The starting design is an antibody Fv that sits against strands and loops of its target, the biotin carboxyl carrier protein subunit of acetyl-CoA carboxylase from Gammaproteobacteria. Every structure and outcome here is a prediction, and none rests on measured binding.

Target sequence: MPREIRSVVTGTVYQIEVAAGEQVKLGADLIILESMKMEIPIVAETDGTVIEVYCNEGDSVIEGQVLLMVDPD

Starting design: VH: EVQLVQSGAEVKKPGASVKVSCKASGYRFTIYSIHWVRQAPGQGLEWIGGIFVRNGETIYRRKFQGRVTMTADTSTSTVYMELSSLRSEDTAVYYCARLTGGSFSYWGQGTLVTVSS VL: DVQVTQSPSSLSASVGDRVTITCRSSQSINADYFLNSLSWYLHKPGKAPQLLIYEASNRASGVPDRFSGSGSGTDFTLTISSLQPEDFATYYCMQLLNLIATFGQGTKVEIK

This is the structural model for those sequences.
């Protein structure tokens, strides 16, 4: 069952580490956010496949905003 | 700036094939899937299919299964769509578009393909 | 297969009018499916389609405030609160469901 991966902070998308169609492992960095001059990694909570990326590098995002969709193994 | 730039217009005879290119720039090419949408004269928009650029996997609208092939070349940041066994009803403007957040926010300029007997 | 039907197929309106276009899908949003979203596009002859509304109600970057989207389930609406001359175009809704995109048949808006 695919799951939405949401931002934990209000901030900026610093770098997207993954791609649509990519297999990821538990604990892998998915997206690095920047908030208040701190880099905050959003990490995979399961093994799975990235289905779609919802944001662009450099976007402003708010807490709870969907960043990408992952289909768990 | 995200840009999708497509190859130029094509004129084909029925039964031939056409291959349209879509070159991406301004973003990291493999992050997003690329999809193709066409519009025939007097008709609406019609989704053809899409490709996951990272691994080359594709999804096609059933009516195009067997006639369409999508590929990607990461070294040139280019996606291709090839449509075979062309018919006059395949005359259309073909667009590539990048999927982001469930919608198509970036589009190529379109490629007119004319199939004439 | 998802069926997406727009209403009306065409309309004529004057500058300043409120215009409402509806979109109905044969498939409701369902928690058992992924990538189930609805978006609206503007398309003018000779130009690429332009995203207006994503996720049913969010305006895309650069889209004027007169455009708004609403709805849920199977029924969705695009509203143009005060029609402008540049809004002459064909409007499409599109449902993305499990990575399969289905456009409505389009609504042509003509300025009187």
């Amino acid at each position: 069952m695919p799951r939405e991966i949401r931002s934990v902070v209000t901030g900026t998308v610093y770098q997207i580490e993954v791609a649509a169609g990519e297999q990821v492992k538990l604990g892998a960095d998915l997206i690095i956010l920047e908030s208040m001059k701190m880099e905050i990694p959003i990490v995979a909570e399961t093994d799975g496949t990235v289905i779609e990326v919802y944001c662009n590098e450099g976007d402003s995002v708010i807490e709870g905003q969907v960043l990408l969709m992952v289909d768990p193994d | 700036e995200v840009q999708l730039v497509q190859s130029g217009a094509e004129v084909k005879k029925p039964g031939a094939s056409v291959k349209v290119s879509c070159k991406a720039s301004g973003y990291r090419f493999t992050i997003y899937s690329i999809h193709w949408v066409r519009q025939a004269p007097g008709q609406g928009l019609e989704w053809i299919g899409g490709i996951f650029v990272r691994n080359g996997e594709t999804i096609y609208r059933r009516k195009f299964q067997g006639r369409v092939t999508m590929t990607a070349d990461t070294s040139t940041s280019t996606v291709y769509m090839e449509l075979s066994s062309l018919r006059s009803e395949d005359t259309a403007v073909y667009y590539c578009a990048r999927l982001t957040g469930g919608s198509f926010s970036y589009w190529g300029q379109g490629t007119l393909v004319t199939v004439s007997s | 297969d998802v069926q997406v039907t727009q209403s009306p197929s065409s309309l004529s309106a004057s500058v300043g009018d409120r215009v409402t276009i509806t979109c109905r899908s044969s498939q409701s949003i369902n928690a058992d499916y992924f990538l189930n979203s609805l978006s609206w596009y503007l398309h003018k002859p000779g130009k690429a389609p332009q995203l207006l509304i994503y996720e049913a109600s969010n305006r895309a970057s650069g889209v004027p405030d007169r455009f708004s989207g609403s709805g849920s389930g199977t029924d969705f609406t695009l509203t143009i609160s005060s029609l402008q001359p540049e809004d002459f175009a064909t409007y499409y809704c599109m449902q993305l469901l499990n990575l399969i995109a289905t456009f409505g048949q389009g609504t042509k808006v003509e300025i009187k």

Binder residues are marked VH or VL and numbered sequentially along each chain; unmarked residues are the target's. CDR-H1 lies against Ile16, Ala20, Val53 and Glu57, while CDR-H2 covers Ala19 to Glu22. CDR-H3 follows the stretch from Glu52 to Asn56, and the VL loops rest around Ile51.

Trial 1. VH Tyr106 only grazes Asn56. What does VH Tyr106Phe do?

Result: It is disfavored by the calculation. The phenylalanine still grazes Asn56, and VL Leu35 gains contact with Pro2. These contacts do not explain why losing the hydroxyl hurts.

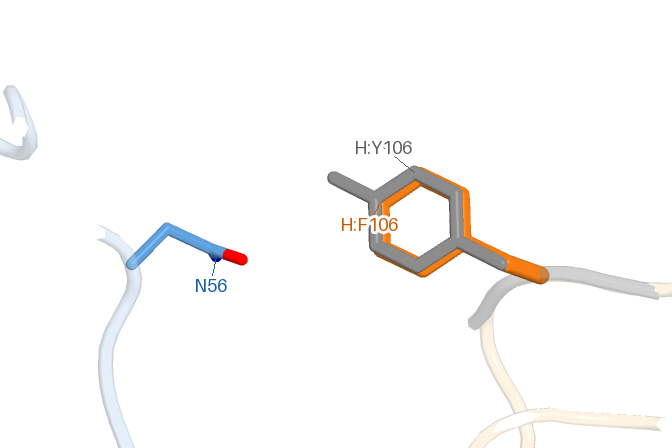
VH Tyr106Phe beside target Asn56, with the old side chain gray, the new one orange and the target blue. The close-ups each come from a single predicted structure, whose polar contacts are dashed; the discussion ignores those that don't recur across predictions.

Trial 2. VL Leu35 nestles against Ile51, Glu52 and Met69, while VL Glu55 brushes Tyr54. How do VL Leu35His and VL Glu55Phe fare together?

Result: The variant is a poorer predicted binder. The phenylalanine lies against Tyr54, but the histidine keeps only Met69. A polar ring may suit this largely hydrophobic patch less well than leucine, though neither substitution is tested alone.

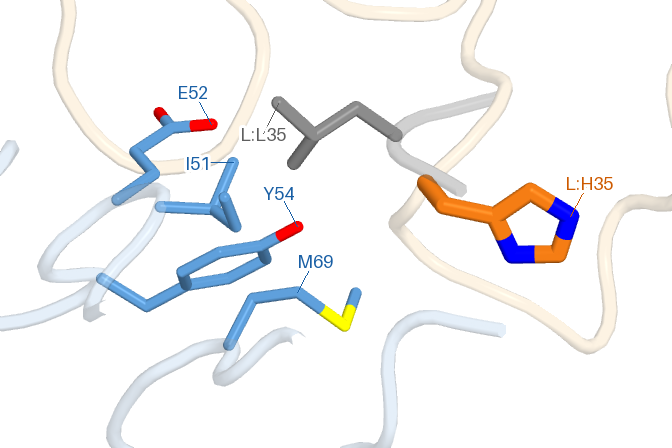
VL Leu35His with target Ile51, Glu52, Tyr54 and Met69.

Trial 3. VH Phe29 has no lasting target contact, and VH Thr100 leans on Tyr54. What follows from VH Phe29Val with VH Thr100Val?

Result: The calculation disfavors the pair. VH Val100 still meets Tyr54, and VL Phe34 picks up Glu4. The cost might lie within the antibody, where the lost ring or hydroxyl could support a loop.

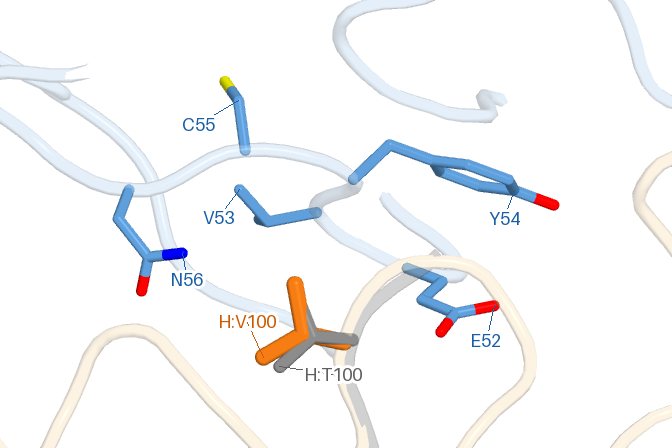
VH Thr100Val along target residues Glu52 to Asn56.

Trial 4. VH Arg28 hydrogen-bonds to the Ile16 backbone and forms a salt bridge with Glu57. VH Ile31 fits against Ile16 and Val53, and its backbone bonds to that of Ala20. What happens with VH Arg28Lys and VH Ile31Pro?

Result: This is a far poorer predicted binder, with no reliable placement on the target. Proline lacks a backbone NH and restricts loop shape, while lysine cannot copy arginine's hydrogen-bonding geometry, so either could unsettle CDR-H1.

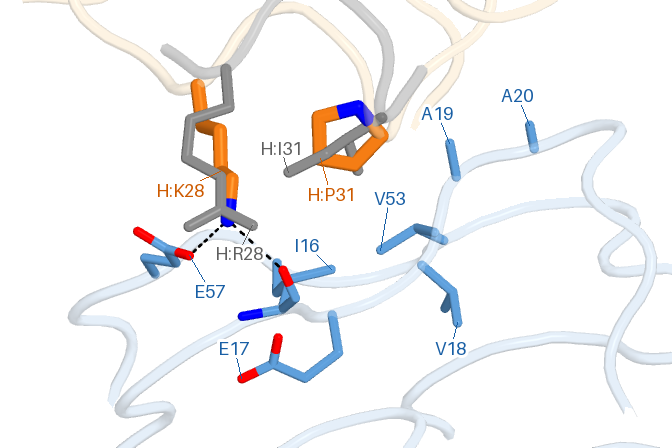
VH Arg28Lys and VH Ile31Pro with target Ile16 to Ala20, Val53 and Glu57.

Trial 5. VH Arg98 hydrogen-bonds to Asn56, and VL Asp32 just reaches Met1. What is the effect of VH Arg98Lys with VL Asp32Glu?

Result: Although both charges are preserved, the pair is disfavored by the calculation. Both contacts persist, and VH Tyr32 adds a hydrogen bond to Asn56, so the interface offers no clear cause.

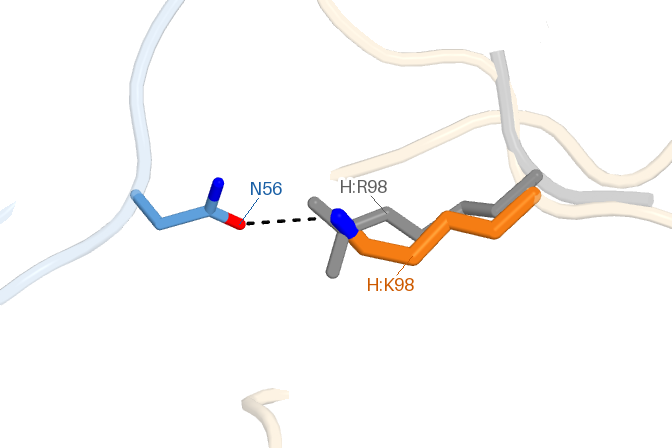
VH Arg98Lys beside target Asn56.

Trial 6. VH Ile31 rests on Ile16 and Val53, and VL Leu35 on Ile51, Glu52 and Met69. How does the design respond to VH Ile31Arg with VL Leu35Phe?

Result: It becomes a much poorer predicted binder, and its position is uncertain. A long, charged side chain probably fits badly against Ile16 and Val53, although the bulkier VL residue may contribute.

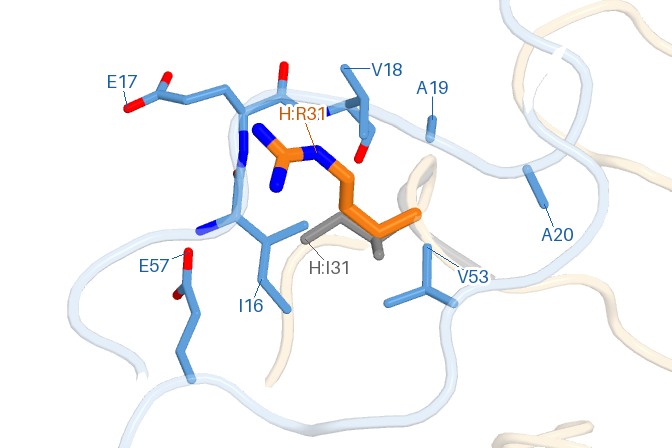
VH Ile31Arg, overlaid on the earlier design's pose, with target Ile16 to Ala20, Val53 and Glu57.

Trial 7. VH Thr100 touches Tyr54, and VL Leu35 covers the patch around Ile51. What comes of combining VH Thr100Val and VL Leu35His?

Result: The combination is disfavored by the calculation, and the antibody shifts. The valine now meets Pro41, the histidine hydrogen-bonds to Ser35 and touches Met36, and VL Phe34 leaves Pro2. The new contacts apparently do not repay the loss of the original fit.

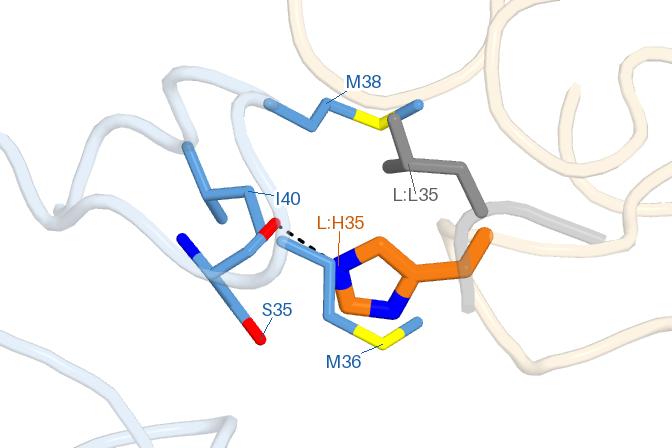
VL Leu35His, with the old binder overlaid on the new pose, near target Ser35, Met36, Met38 and Ile40.

Trial 8. VH Ile31 contacts Ile16, Ala20 and Val53, whereas VL Tyr33 has no regular partner. How do VH Ile31Asn and VL Tyr33Leu perform?

Result: The calculation strongly disfavors them and finds no dependable pose. Proline, arginine and asparagine at VH position 31 all accompany large losses, suggesting a need for isoleucine's hydrophobic shape, though each comes with another substitution.

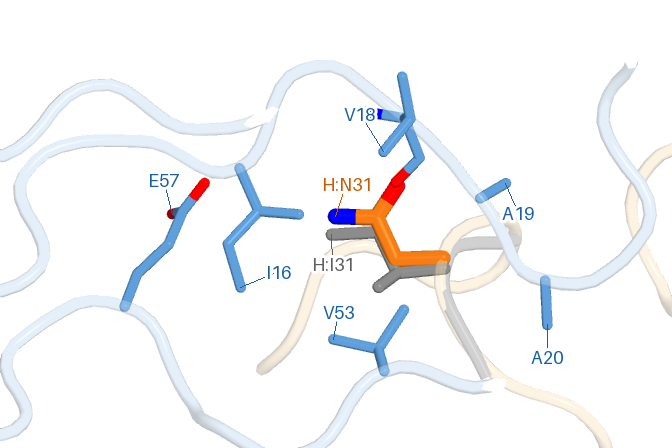
VH Ile31Asn with target Ile16, Ala20, Val53 and their neighbors.

Trial 9. VH Asn55 hydrogen-bonds to the Gly21 backbone, and VL Leu99 sits against Ile51. What do VH Asn55Thr and VL Leu99Lys bring?

Result: The variant is a better predicted binder and replaces the start as the working design. The threonine only skims Gly21 and Glu22, and the lysine holds no steady contact. Added positive charge may suit this acidic target, but the contacts do not explain the gain, and neither substitution can be credited alone.

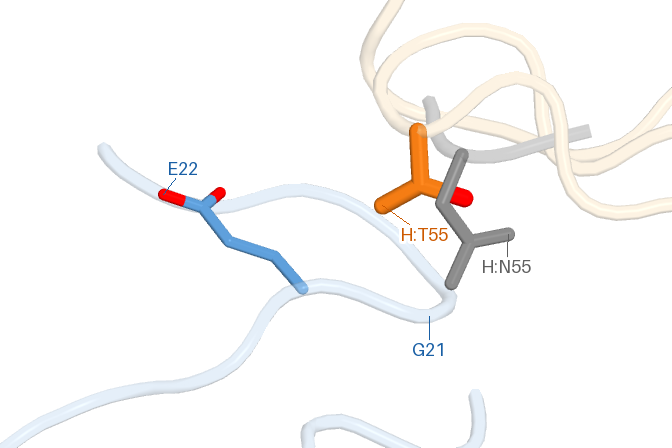
VH Asn55Thr beside target Gly21 and Glu22.

Trial 10. VL Asp32 makes glancing contact with Met1. How does VL Asp32Ser compare?

Result: Predicted binding is about the same, and the substitution is not kept. Serine has no persistent contact, suggesting that the aspartate contributes little at this edge.

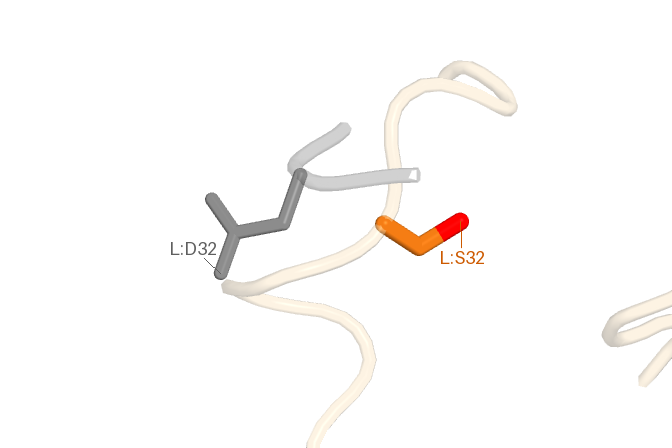
VL Asp32Ser, with the old binder overlaid on the new pose and no target residue close enough to draw.

Trial 11. VH Arg28 links the Ile16 backbone and Glu57, while VL Asp32 grazes Met1. What happens with VH Arg28Tyr and VL Asp32Tyr?

Result: A far poorer predicted binder emerges, with no trustworthy pose. Tyrosine cannot form the salt bridge to Glu57, a plausible cause, though the added bulk in VL may also matter.

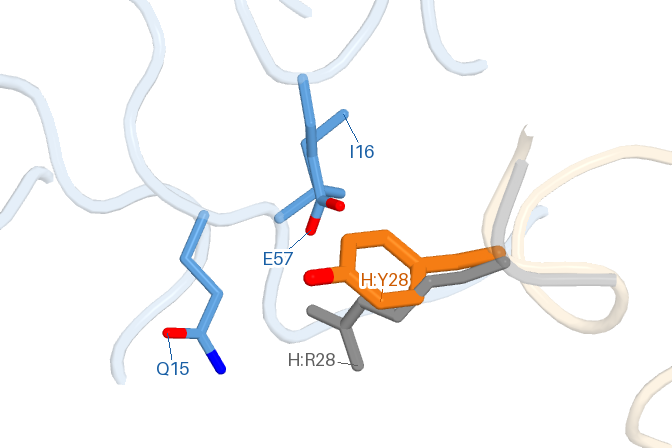
VH Arg28Tyr, overlaid on the earlier design's pose, with target Gln15, Ile16 and Glu57.

Trial 12. In the working design, VH Gly102 lightly touches Glu52. What does VH Gly102His do?

Result: The calculation has no clear preference, so glycine stays. The histidine lies against Glu52 and Tyr54 and hydrogen-bonds to the latter. VL Leu35 gains Val66, but VH Leu99 loses Glu52, so gains and losses may cancel.

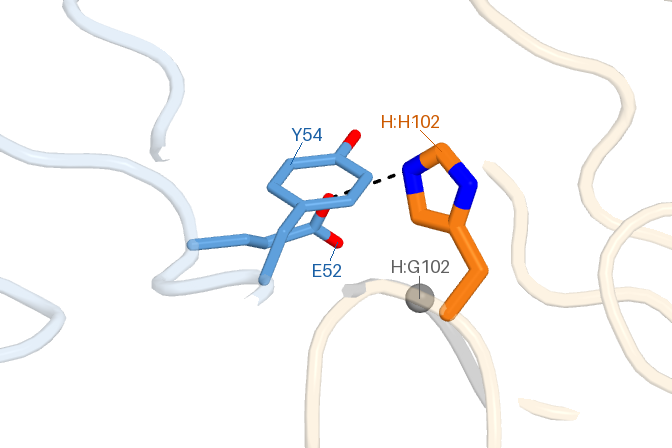
VH Gly102His with target Glu52 and Tyr54.

Trial 13. VL Leu96, in CDR-L3, makes no consistent contact with the target. What is the effect of VL Leu96Lys?

Result: It is favored by the calculation and joins the working design. The lysine also lacks a steady partner in this model, so longer-range attraction to the acidic target is a plausible reason.

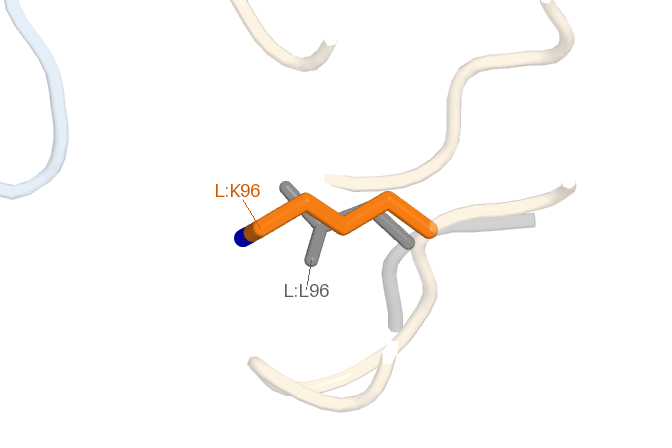
VL Leu96Lys, with no target residue close enough to draw.

Trial 14. VH Tyr32 presses against Val53 and hydrogen-bonds to the Cys55 backbone. How does VH Tyr32Met fare?

Result: This single substitution gives a far poorer predicted binder that cannot be placed with confidence. Methionine has neither the rigid ring nor the hydroxyl, which probably work together to hold CDR-H1 on the target.

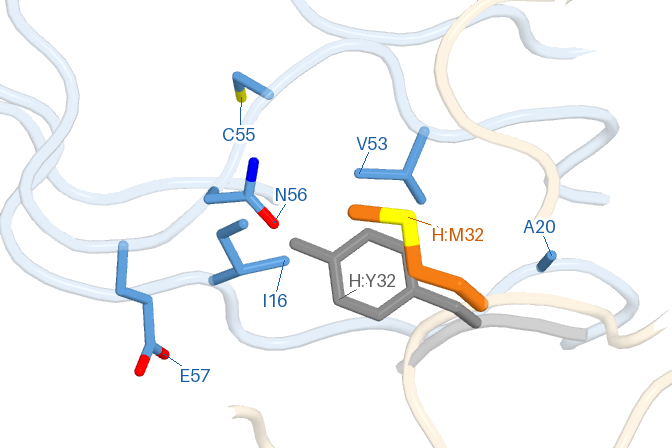
VH Tyr32Met with target Ile16, Ala20, Val53 and Cys55 to Glu57.

Trial 15. VH Arg28 engages Ile16 and Glu57, and VL Phe34 now rests on Glu4 and Met69. What follows from VH Arg28Ser with VL Phe34Met?

Result: The pair is heavily disfavored by the calculation, leaving the pose unresolved. Lysine, tyrosine and serine at VH position 28 all accompany large losses. Arginine's reach, charge and hydrogen bonding may be needed together, although no trial changes it alone.

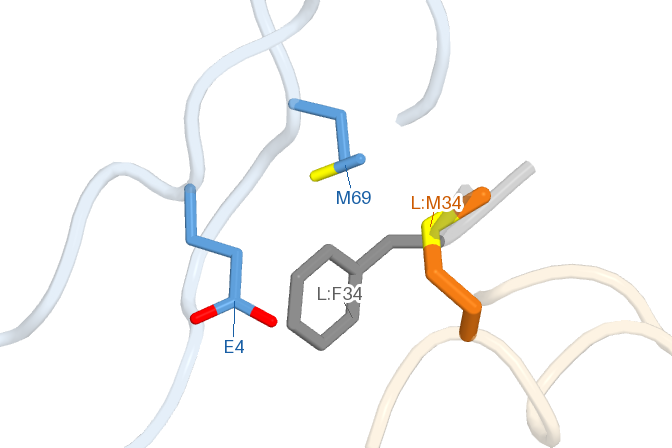
VL Phe34Met, overlaid on the earlier design's pose, with target Glu4 and Met69.

Trial 16. VH Thr55 skims Gly21 and Glu22, and VL Lys96 has no fixed partner. What happens when VH Thr55Asn and VL Lys96Leu restore the starting residues?

Result: The variant is a much poorer predicted binder. The asparagine only brushes Gly21, and the leucine just reaches Glu52. The loss fits a benefit from positive charge at VL position 96, though the threonine's share cannot be separated.

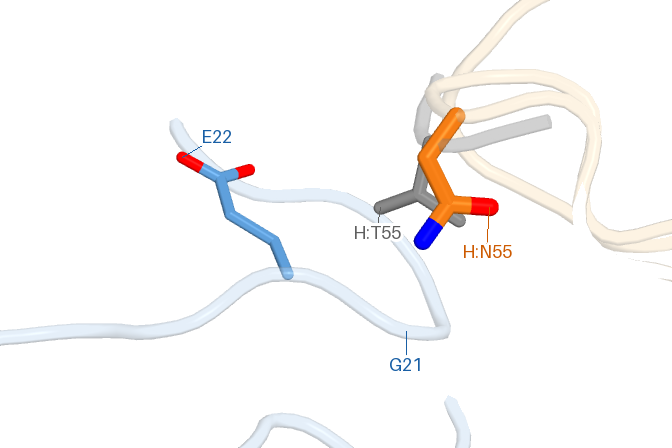
VH Thr55Asn beside target Gly21 and Glu22.

Trial 17. VH Arg54 lies over Ala19 and forms a salt bridge with Glu22, while VL Phe34 contacts Glu4 and Met69. How do VH Arg54Lys and VL Phe34His compare?

Result: The calculation favors the pair, and both enter the working design. The lysine keeps only Ala19 and the histidine only Glu4, while VL Lys96 forms a salt bridge with Glu52 in this design. Histidine may suit an acidic neighbor, and the Glu22 bridge may be worth little, but neither substitution is isolated.

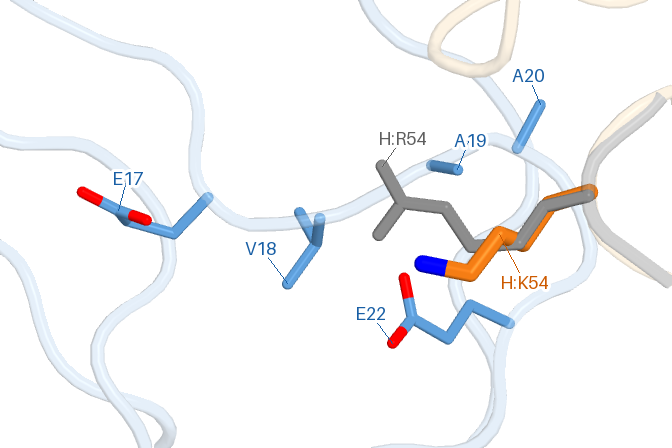
VH Arg54Lys with target Glu17 to Ala20 and Glu22.

Trial 18. The backbone of VH Gly101 hydrogen-bonds to that of Val53. What does VH Gly101Met do?

Result: It is strongly disfavored by the calculation. The methionine meets Tyr54, and its backbone bonds to Glu52 instead, as does that of VH Gly102. VH Tyr32 gains a bond to Asn56, but VL Lys96 loses its salt bridge. A side chain here probably prevents close backbone pairing with the target strand.

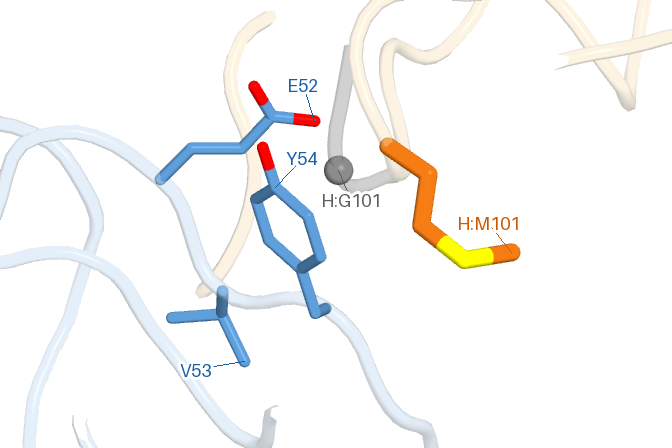
VH Gly101Met with target Glu52, Val53 and Tyr54.

The best design overall is the working design from trial 17, a far better predicted binder than the start. It carries VH Arg54Lys, VH Asn55Thr, VL Phe34His, VL Leu96Lys and VL Leu99Lys.

Final design: VH: EVQLVQSGAEVKKPGASVKVSCKASGYRFTIYSIHWVRQAPGQGLEWIGGIFVKTGETIYRRKFQGRVTMTADTSTSTVYMELSSLRSEDTAVYYCARLTGGSFSYWGQGTLVTVSS VL: DVQVTQSPSSLSASVGDRVTITCRSSQSINADYHLNSLSWYLHKPGKAPQLLIYEASNRASGVPDRFSGSGSGTDFTLTISSLQPEDFATYYCMQKLNKIATFGQGTKVEIK

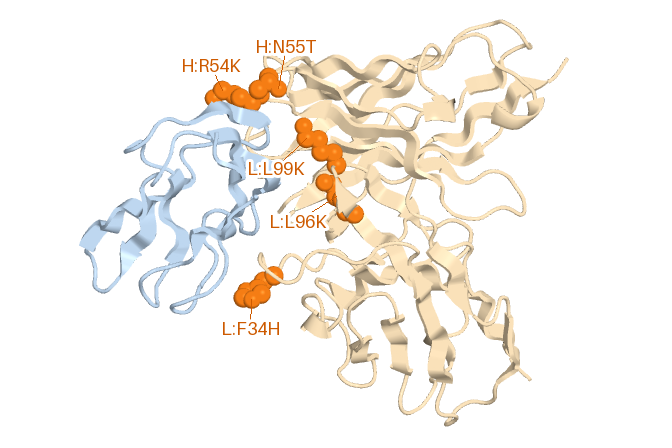
The final complex, with the target pale blue, the binder pale orange and side chains that differ from the start as orange spheres.

Against this target, the predictions favor an intact CDR-H1: VH Arg28 for Glu57 and the Ile16 backbone, hydrophobic VH Ile31 against Ile16 and Val53, and VH Tyr32 for Val53 and the Cys55 backbone. Of these, only the tyrosine is tested alone. In CDR-H3, they favor VH Gly101 for backbone pairing with Val53 and tyrosine at VH position 106. Paired substitutions also support keeping VH Arg98 at Asn56, along with VH Thr100 and aliphatic VL Leu35, which both end up against Tyr54.

Around that core, the predictions favor lysine at VL position 96, near Glu52. They also favor VH Thr55 together with VL Lys99, and VH Lys54 together with VL His34. They argue against replacing the CDR-H1 anchors, adding bulk at VH position 101, or assuming that extra contacts alone make a better predicted binder.